# A minibinder for the CID domain of CTD kinase subunit gamma

The binder covers a mostly helical surface on the CID domain of Schizosaccharomyces pombe CTD kinase subunit gamma, where exposed hydrophobic side chains lie among lysines, glutamines and acidic residues. Structures and binding outcomes here are computer predictions, not measurements.

Target sequence: DPFEGRMTFLQLLGKLNASQFSQIKPAQFAIKHLDLEEDLYSCIWEELESGSFNTRVNIMYFVDTLCEMCLKNGLTGGYLNMISRDICKLVQNVAPIGAAGAANAPEVRKVLQSLHEKKVIDDNQYKDAMATVEAHE

Starting binder, 93 residues: MDLFDLLRNYDVITIEDLERKLDIYVFFKKEDGVEEAHLFIADEDGEELEEGSNEEEGRKALKKMGIDADKVLRLVERAIRKNNILTVPLQDF

The two are predicted to dock like this:
């Protein structure tokens, strides 16, 4: 049921924090419910856009973990395509221009490097996303 | 070993202890079975409570938390055979 799937996932995303273990259950849920990929991806954006800047960086770390789990399991479409397509928008939301966003910039750069090393984003996507972060100096 | 090292090198099963409100994360390789599995017990906020780097240490960690170690290890052995990323409840009912 897409509604119950969204509600469960939003609840899991709401528990994301600085602890690395907080990322495992939501990533397992997202991969378990591939029939809901678009719905669950929209949940990531809902939580990102409504959250504090600390919540946004935790979502960015979750994105990195989700990509890692997708690759490990041979899931090379779906989430990976949507994340790479939207990478610049993700960066702009997590580390927007301004003092509050600048605090997240170092962590966003680390995630971008990680995604580039995984080949989730190509050289052009990486350069464009990094240019967005570097606007903060 | 950080999370990405674990995720790159191991499969993971999460066992939810709904009564104690904690999660048991078990990272394993099929070839090594439970003898070399890495076990972490964390609260609902993801804060680590105990860990074990092999079966013996995992049993000690589970006993410290009052958790039936034989049941947990049976669930892990089933997950190894299924080769899936799974979240399952510790309480079957």

The binder's strands lie over target Phe21, Ile24, Lys25 and Gln28, while its first helix reaches from target Gln20 to Asp64, Glu68 and Met69. Below, residues belong to the binder unless marked as the target's. Each design is made from and compared with the baseline, the best design so far.

## The first strand and the C-terminal loop

Logged D11W+T14N. Predicted affinity for the target: much worse. Both mutations sit in the first strand. Trp11 rests against target Lys72 but cannot form the salt bridge that Asp11 makes. Asn14 keeps the hydrogen bond to target Gln28 but gives up threonine's packing on target Lys25, and nearby Val12 loses its hold on target Ile24 and Gln28. The strand appears to loosen, though either mutation could be responsible. The start remains the baseline.

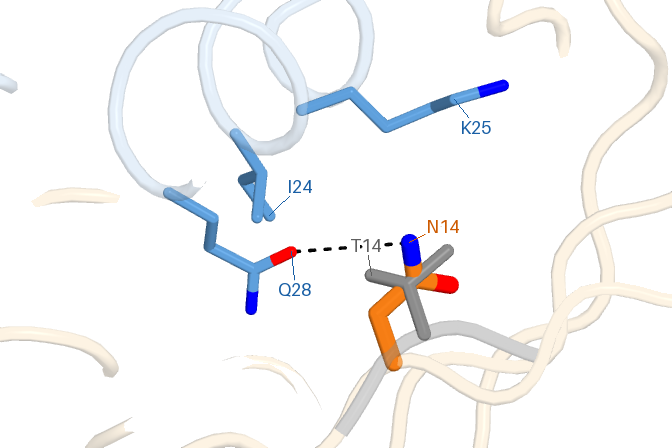
T14N beside target Ile24, Lys25 and Gln28, with the old side chain in gray, the new one in orange and target residues in blue. Here and below, any dashes link polar atoms that lie close in one sampled model; the text counts only contacts that most of the models share.

Annotation for the binder: D5E+L86F is predicted to make it bind better. Position 5, in the first helix, has no lasting target contact with either acidic side chain. In the C-terminal loop, the backbone hydrogen bond from Leu86 to target Gln28 gives way to a glancing contact from Phe86. These contacts do not explain the gain. Both mutations enter the baseline.

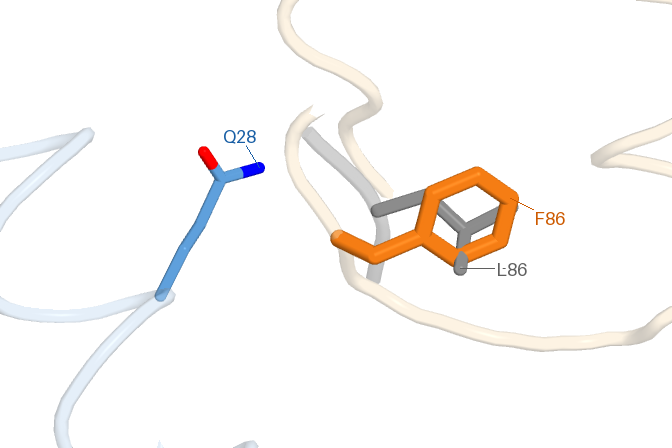
L86F next to target Gln28.

## The first helix and the second strand

After F4E+L7I, the modelled interface is plausibly about as stable as before. Phe4 lies against target Asp64, Thr65 and Glu68, whereas Glu4 only grazes target Gln20, and Arg8 loses its salt bridge to target Glu68. Ile7 keeps leucine's contact with target Met69, reaches target Gln20 and Ile24, and adds a backbone hydrogen bond to target Lys72. Gains and losses along the helix may cancel. Neither mutation is kept.

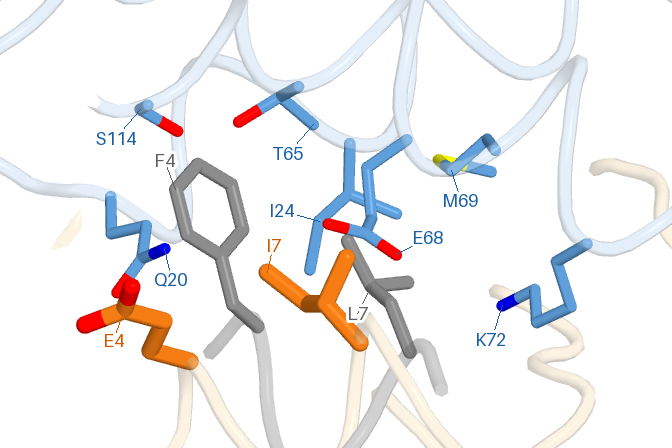
F4E+L7I among target residues including Gln20, Ile24, Glu68, Met69 and Lys72.

The Y25F+G46A+E48V substitutions reduce predicted affinity. In the second strand, Phe25 still covers target Phe21 and Ile24 but lacks the hydroxyl that bonds to the backbone of target Phe21. Loop residues Ala46 and Val48 both add packing on that phenylalanine. In the first helix, however, Leu3 comes away from target Gln20 and Ile24, and Phe4 from target Asp64, which may outweigh the additions. The baseline stands.

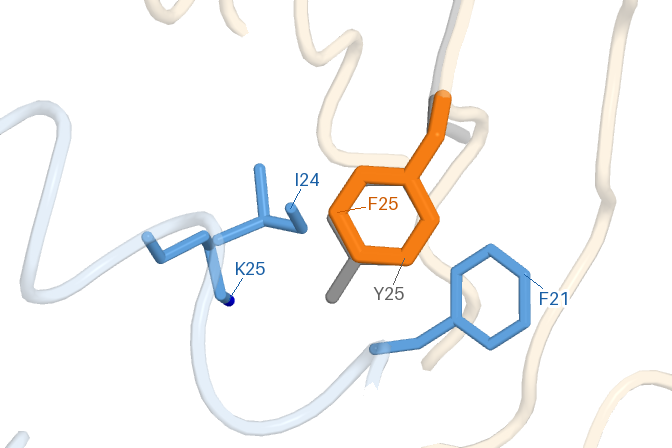
Y25F with target Phe21, Ile24 and Lys25.

Consider Y10F+Y25L, which is expected to worsen binding greatly. In the baseline, loop residue Tyr10 only brushes target Lys72, while Tyr25 lays its ring on target Phe21 and Ile24. The mutant cannot be placed reliably on the target, so its contacts are unknown. Losing the broad aromatic face at position 25 is a reasonable suspect, but the mutations are not separated. Both are dropped.

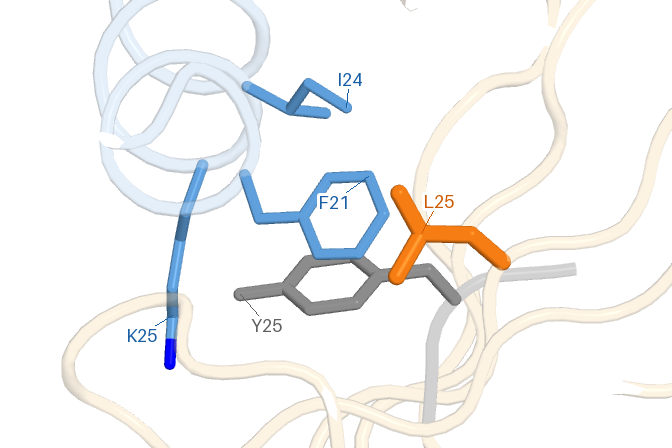
Y25L with target Phe21, Ile24 and Lys25.

Logged L3V+F4M+Y25F+G46A. Computed affinity: slightly improved. Val3 keeps leucine's contact with target Gln20 and trades target Ile24 for Phe21. The flexible Met4 stays on target Asp64 and Glu68 but leaves Thr65. Phe25 again retains the ring packing without the hydrogen bond, and the Ala46 methyl meets target Phe21 and Ser22. Fuller burial of target Phe21 may help, although the earlier result with Y25F+G46A shows that the accompanying mutations matter. All four are carried forward.

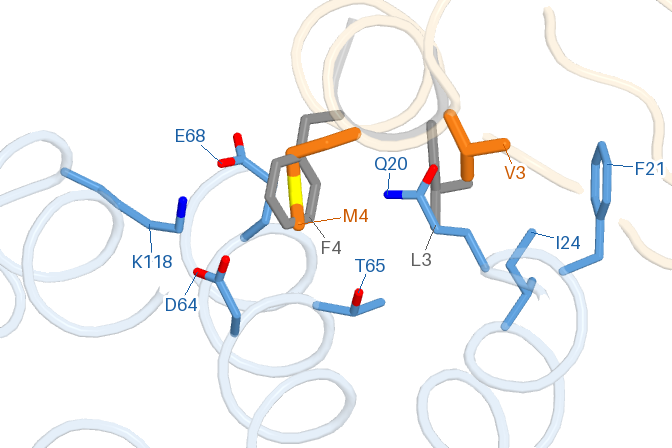
L3V+F4M among target residues including Gln20, Phe21, Ile24, Asp64 and Glu68.

## The loops and the polar rim

Annotation: I13L+E36K+E48V makes little difference to predicted binding. Like isoleucine, Leu13 in the first strand hardly reaches target Gln28, and loop position 36 makes no sustained contact with either charge. Val48 turns glutamate's faint touch on target Phe21 into hydrophobic packing, and Phe27 also meets that ring. The added contacts bring no clear benefit in this combination, and the baseline is unchanged.

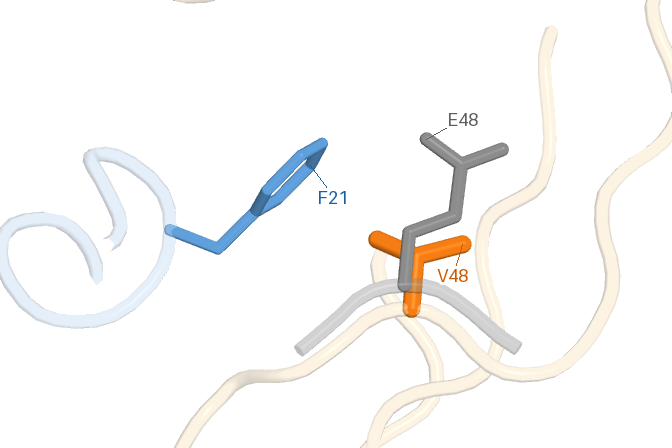
E48V beside target Phe21.

The computed interface after T14V+D43N+I67L+I85S is plausibly about as stable as the baseline's. Val14, shaped like threonine but without its hydroxyl, stays on target Lys25 and loses the hydrogen bond to target Gln28. Ser85 also loses a backbone hydrogen bond to that glutamine, but neighboring Phe86 gains one along with some packing, perhaps compensating. Loop positions 43 and 67 have no steady partner before or after. None of these is retained.

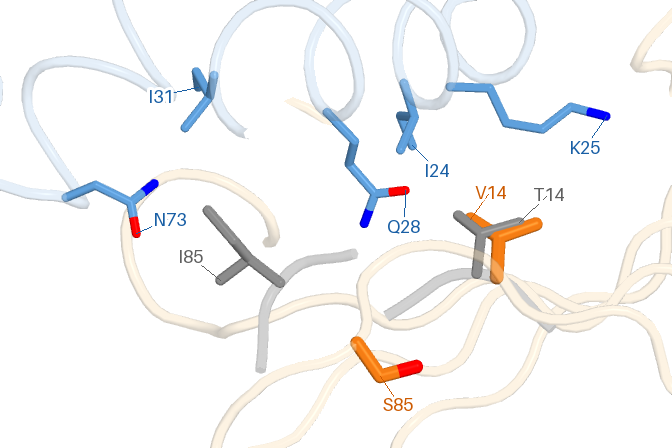
T14V+I85S with target Ile24, Lys25, Gln28, Ile31 and Asn73.

## The first helix and its charged neighbors

The M4K+T14V substitutions are roughly neutral for predicted affinity. Lys4 replaces methionine's packing on target Asp64 and Glu68 with a salt bridge to the aspartate, so a positive charge seems a fair exchange at this acidic patch. Val14 again keeps target Lys25 and drops its bond to target Gln28, which gains contacts from Phe86 and Thr87 while losing Ile85. The baseline holds.

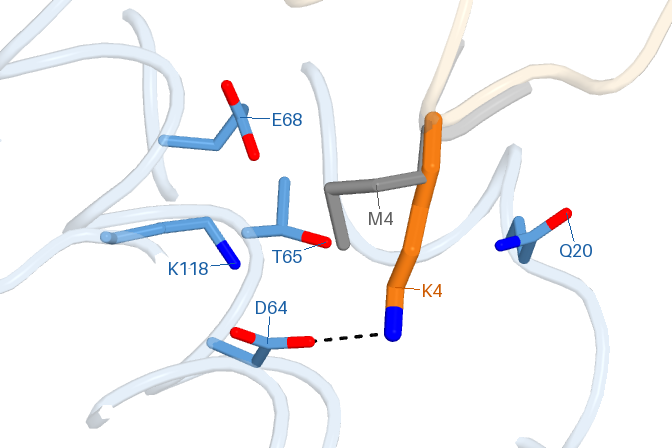
M4K near target Gln20, Asp64, Thr65, Glu68 and Lys118.

Consider L7S+Y10E+D11G, which sharply worsens modelled binding. Small, polar Ser7 loses leucine's contact with target Met69, and Gly11 has no carboxylate for target Lys72. Glu10 takes over that salt bridge, where tyrosine only skims the lysine. The helix also shifts, with Val3 leaving target Gln20 and Phe21 for target Gly74. This suggests that a replacement ion pair is not enough to keep the helix seated. The design is set aside.

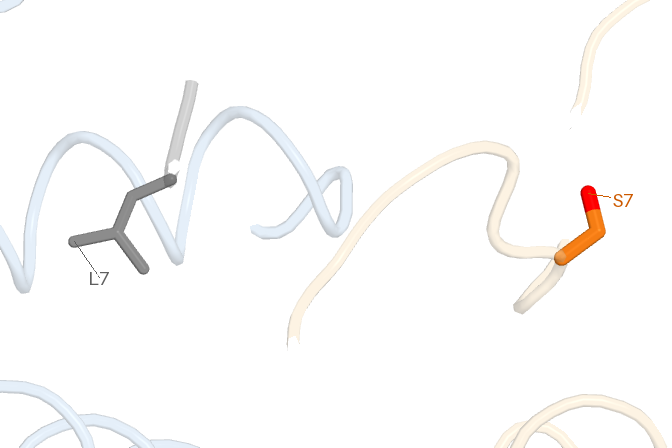
L7S, with the old binder laid onto the new pose and no target residue near enough to draw.

Logged V3L+M4T+F40I+T87Q. Expected affinity: far lower. Position 3 loses target Gln20 and Phe21, and position 4 loses target Asp64 and Glu68. Further along, Leu7 leaves target Met69 and Arg8 leaves target Glu68. In the strands, Ile40 still meets target Phe21 and Gln87 still bonds to target Gln28. The damage therefore seems centered on the helix. Short, β-branched threonine may suit it poorly, but no mutation is isolated, and none is kept.

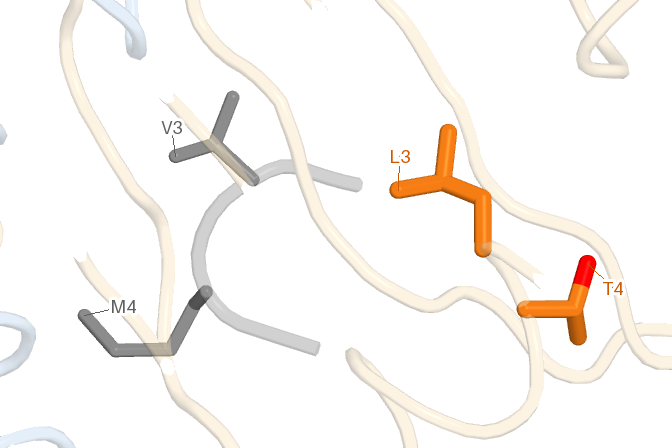
V3L+M4T, with the old binder overlaid on the new pose and no target residue within drawing range.

## The flanking loops

Annotation for the binder: I13L+E48V+L75I is computed to make it bind slightly better. Position 13 remains at the fringe of target Gln28, and position 75, in the third helix, has no stable contact either way. Val48 and Phe27 again gain packing on target Phe21, a suitable partner for nonpolar side chains. The contacts do not explain why this design edges ahead when I13L+E36K+E48V does not. All three mutations join the baseline.

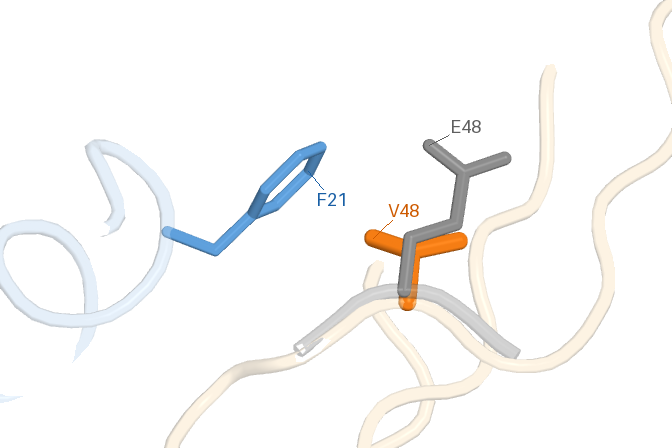
E48V with target Phe21.

After M4K+T14V+A46G+I85T, the predicted interface is plausibly less stable. Lys4 pairs with target Asp64 but sits near the like charge of target Lys118, and Val14 loses its hydrogen bond to target Gln28. Thr85 preserves isoleucine's backbone bond to that glutamine. Gly46 keeps its backbone bond to target Ser19 but no longer covers target Phe21 and Ser22. Since M4K+T14V is neutral on the previous baseline, the missing methyl is a possible cause. The baseline stays.

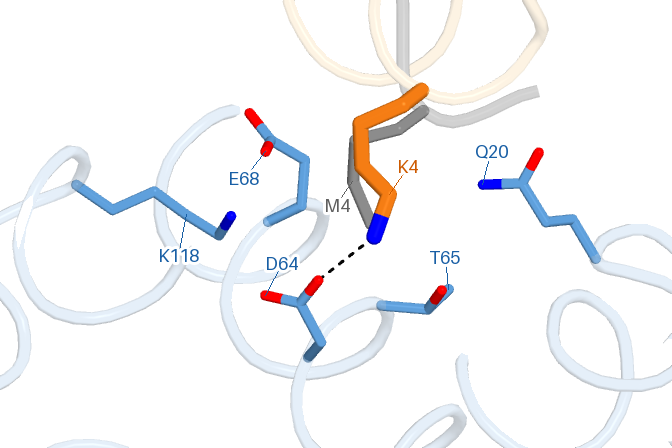
M4K among target residues including Asp64, Glu68 and Lys118.

The K21D+I85E substitutions leave computed affinity about where it is. Position 21, in the second strand, reverses charge without engaging the target. Glu85 keeps the backbone hydrogen bond to target Gln28 and adds a bond to target Asn73, while Phe86 slips off target Ile31. A hydrogen bond at the rim competes with water and may be worth little. Neither mutation is adopted.

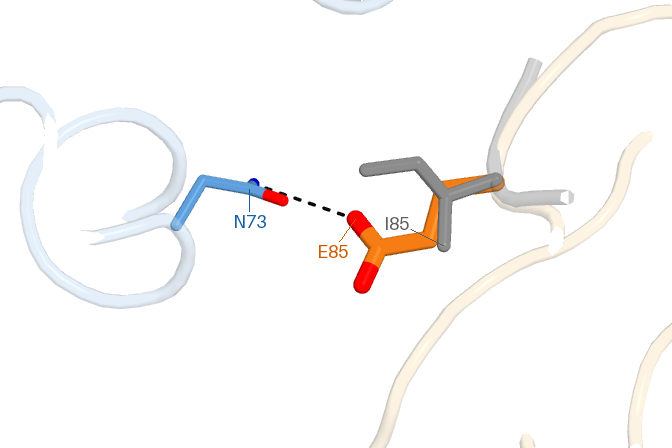
I85E beside target Asn73.

## Helix and sheet over the hydrophobic patch

Consider V3L+M4K+F25Y+I85T, which tends to leave predicted binding alone. The longer Leu3 adds target Ile24 to valine's contacts, Tyr25 restores the hydrogen bond to the backbone of target Phe21, and Thr85 keeps the backbone bond to target Gln28. Lys4 turns from methionine's partners toward target Ser114 and Glu117, close to target Lys118. The new polar bonds may be offset by lost packing and charge repulsion. The baseline is retained.

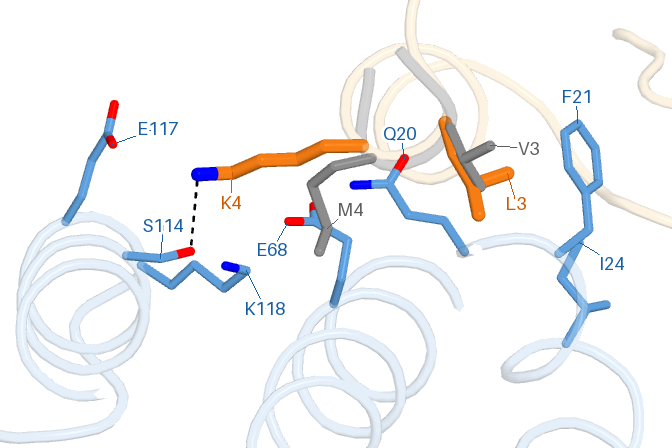
V3L+M4K among target residues including Phe21, Ile24, Ser114, Glu117 and Lys118.

Logged F25S+F27I. Modelled affinity: much worse. Both second-strand phenylalanines press against target Phe21 and Ile24, and neither smaller replacement keeps a steady contact. Leu7 also loses target Met69, and Asp11 its salt bridge to target Lys72. The paired rings probably help seat the whole binder, though their shares cannot be separated. Neither mutation is carried forward.

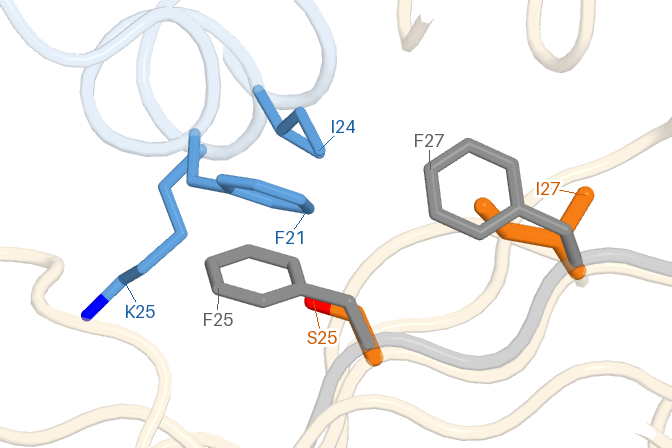
F25S+F27I with target Phe21, Ile24 and Lys25.

## What this target wants from a binder

The best design is the start plus L3V+F4M+D5E+I13L+Y25F+G46A+E48V+L75I+L86F. Its interface is confidently modelled, and it is predicted to bind far better than the start. It includes Y25F+G46A+E48V, which fares worse on an earlier baseline, so the value of a mutation depends on its surroundings.

Final binder: MDVMELLRNYDVLTIEDLERKLDIFVFFKKEDGVEEAHLFIADEDAEVLEEGSNEEEGRKALKKMGIDADKVLRIVERAIRKNNIFTVPLQDF

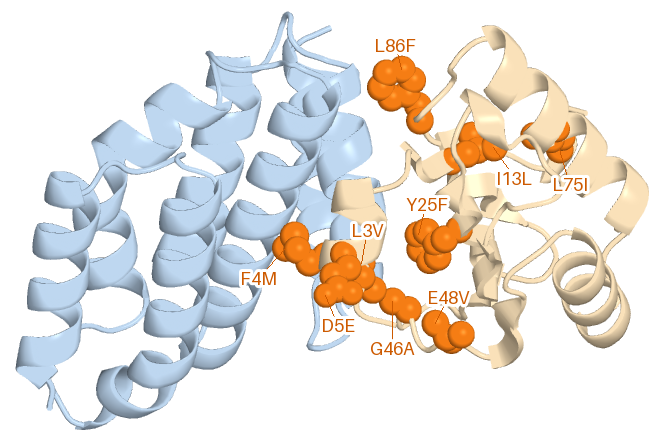
The whole final complex, with the target in pale blue, the binder in pale orange and side chains that differ from the start as orange spheres.

The predictions favor a nonpolar cover over target Phe21 and Ile24. Its center is aromatic, with Phe or Tyr at binder position 25 and Phe at 27. Around these sit Val or Leu at 3, Val12, Phe40, and the compact loop residues Ala46 and Val48.

They also favor a seated first helix, with Leu or Ile at 7 against target Met69, followed by Asp11 paired with target Lys72. Position 4 accepts varied side chains, including Phe, Met and Lys. At the rim, Glu16 and Asp23 complement target Lys25, while target Gln28 takes hydrogen bonds from several partners, leaving latitude at positions 14 and 85.

The predictions disfavor designs that remove the second-strand rings, replace Asp11, or put short polar side chains at 4 or 7. Each of these warnings comes from combined mutations, so it marks a feature to preserve without establishing the cost of any single change.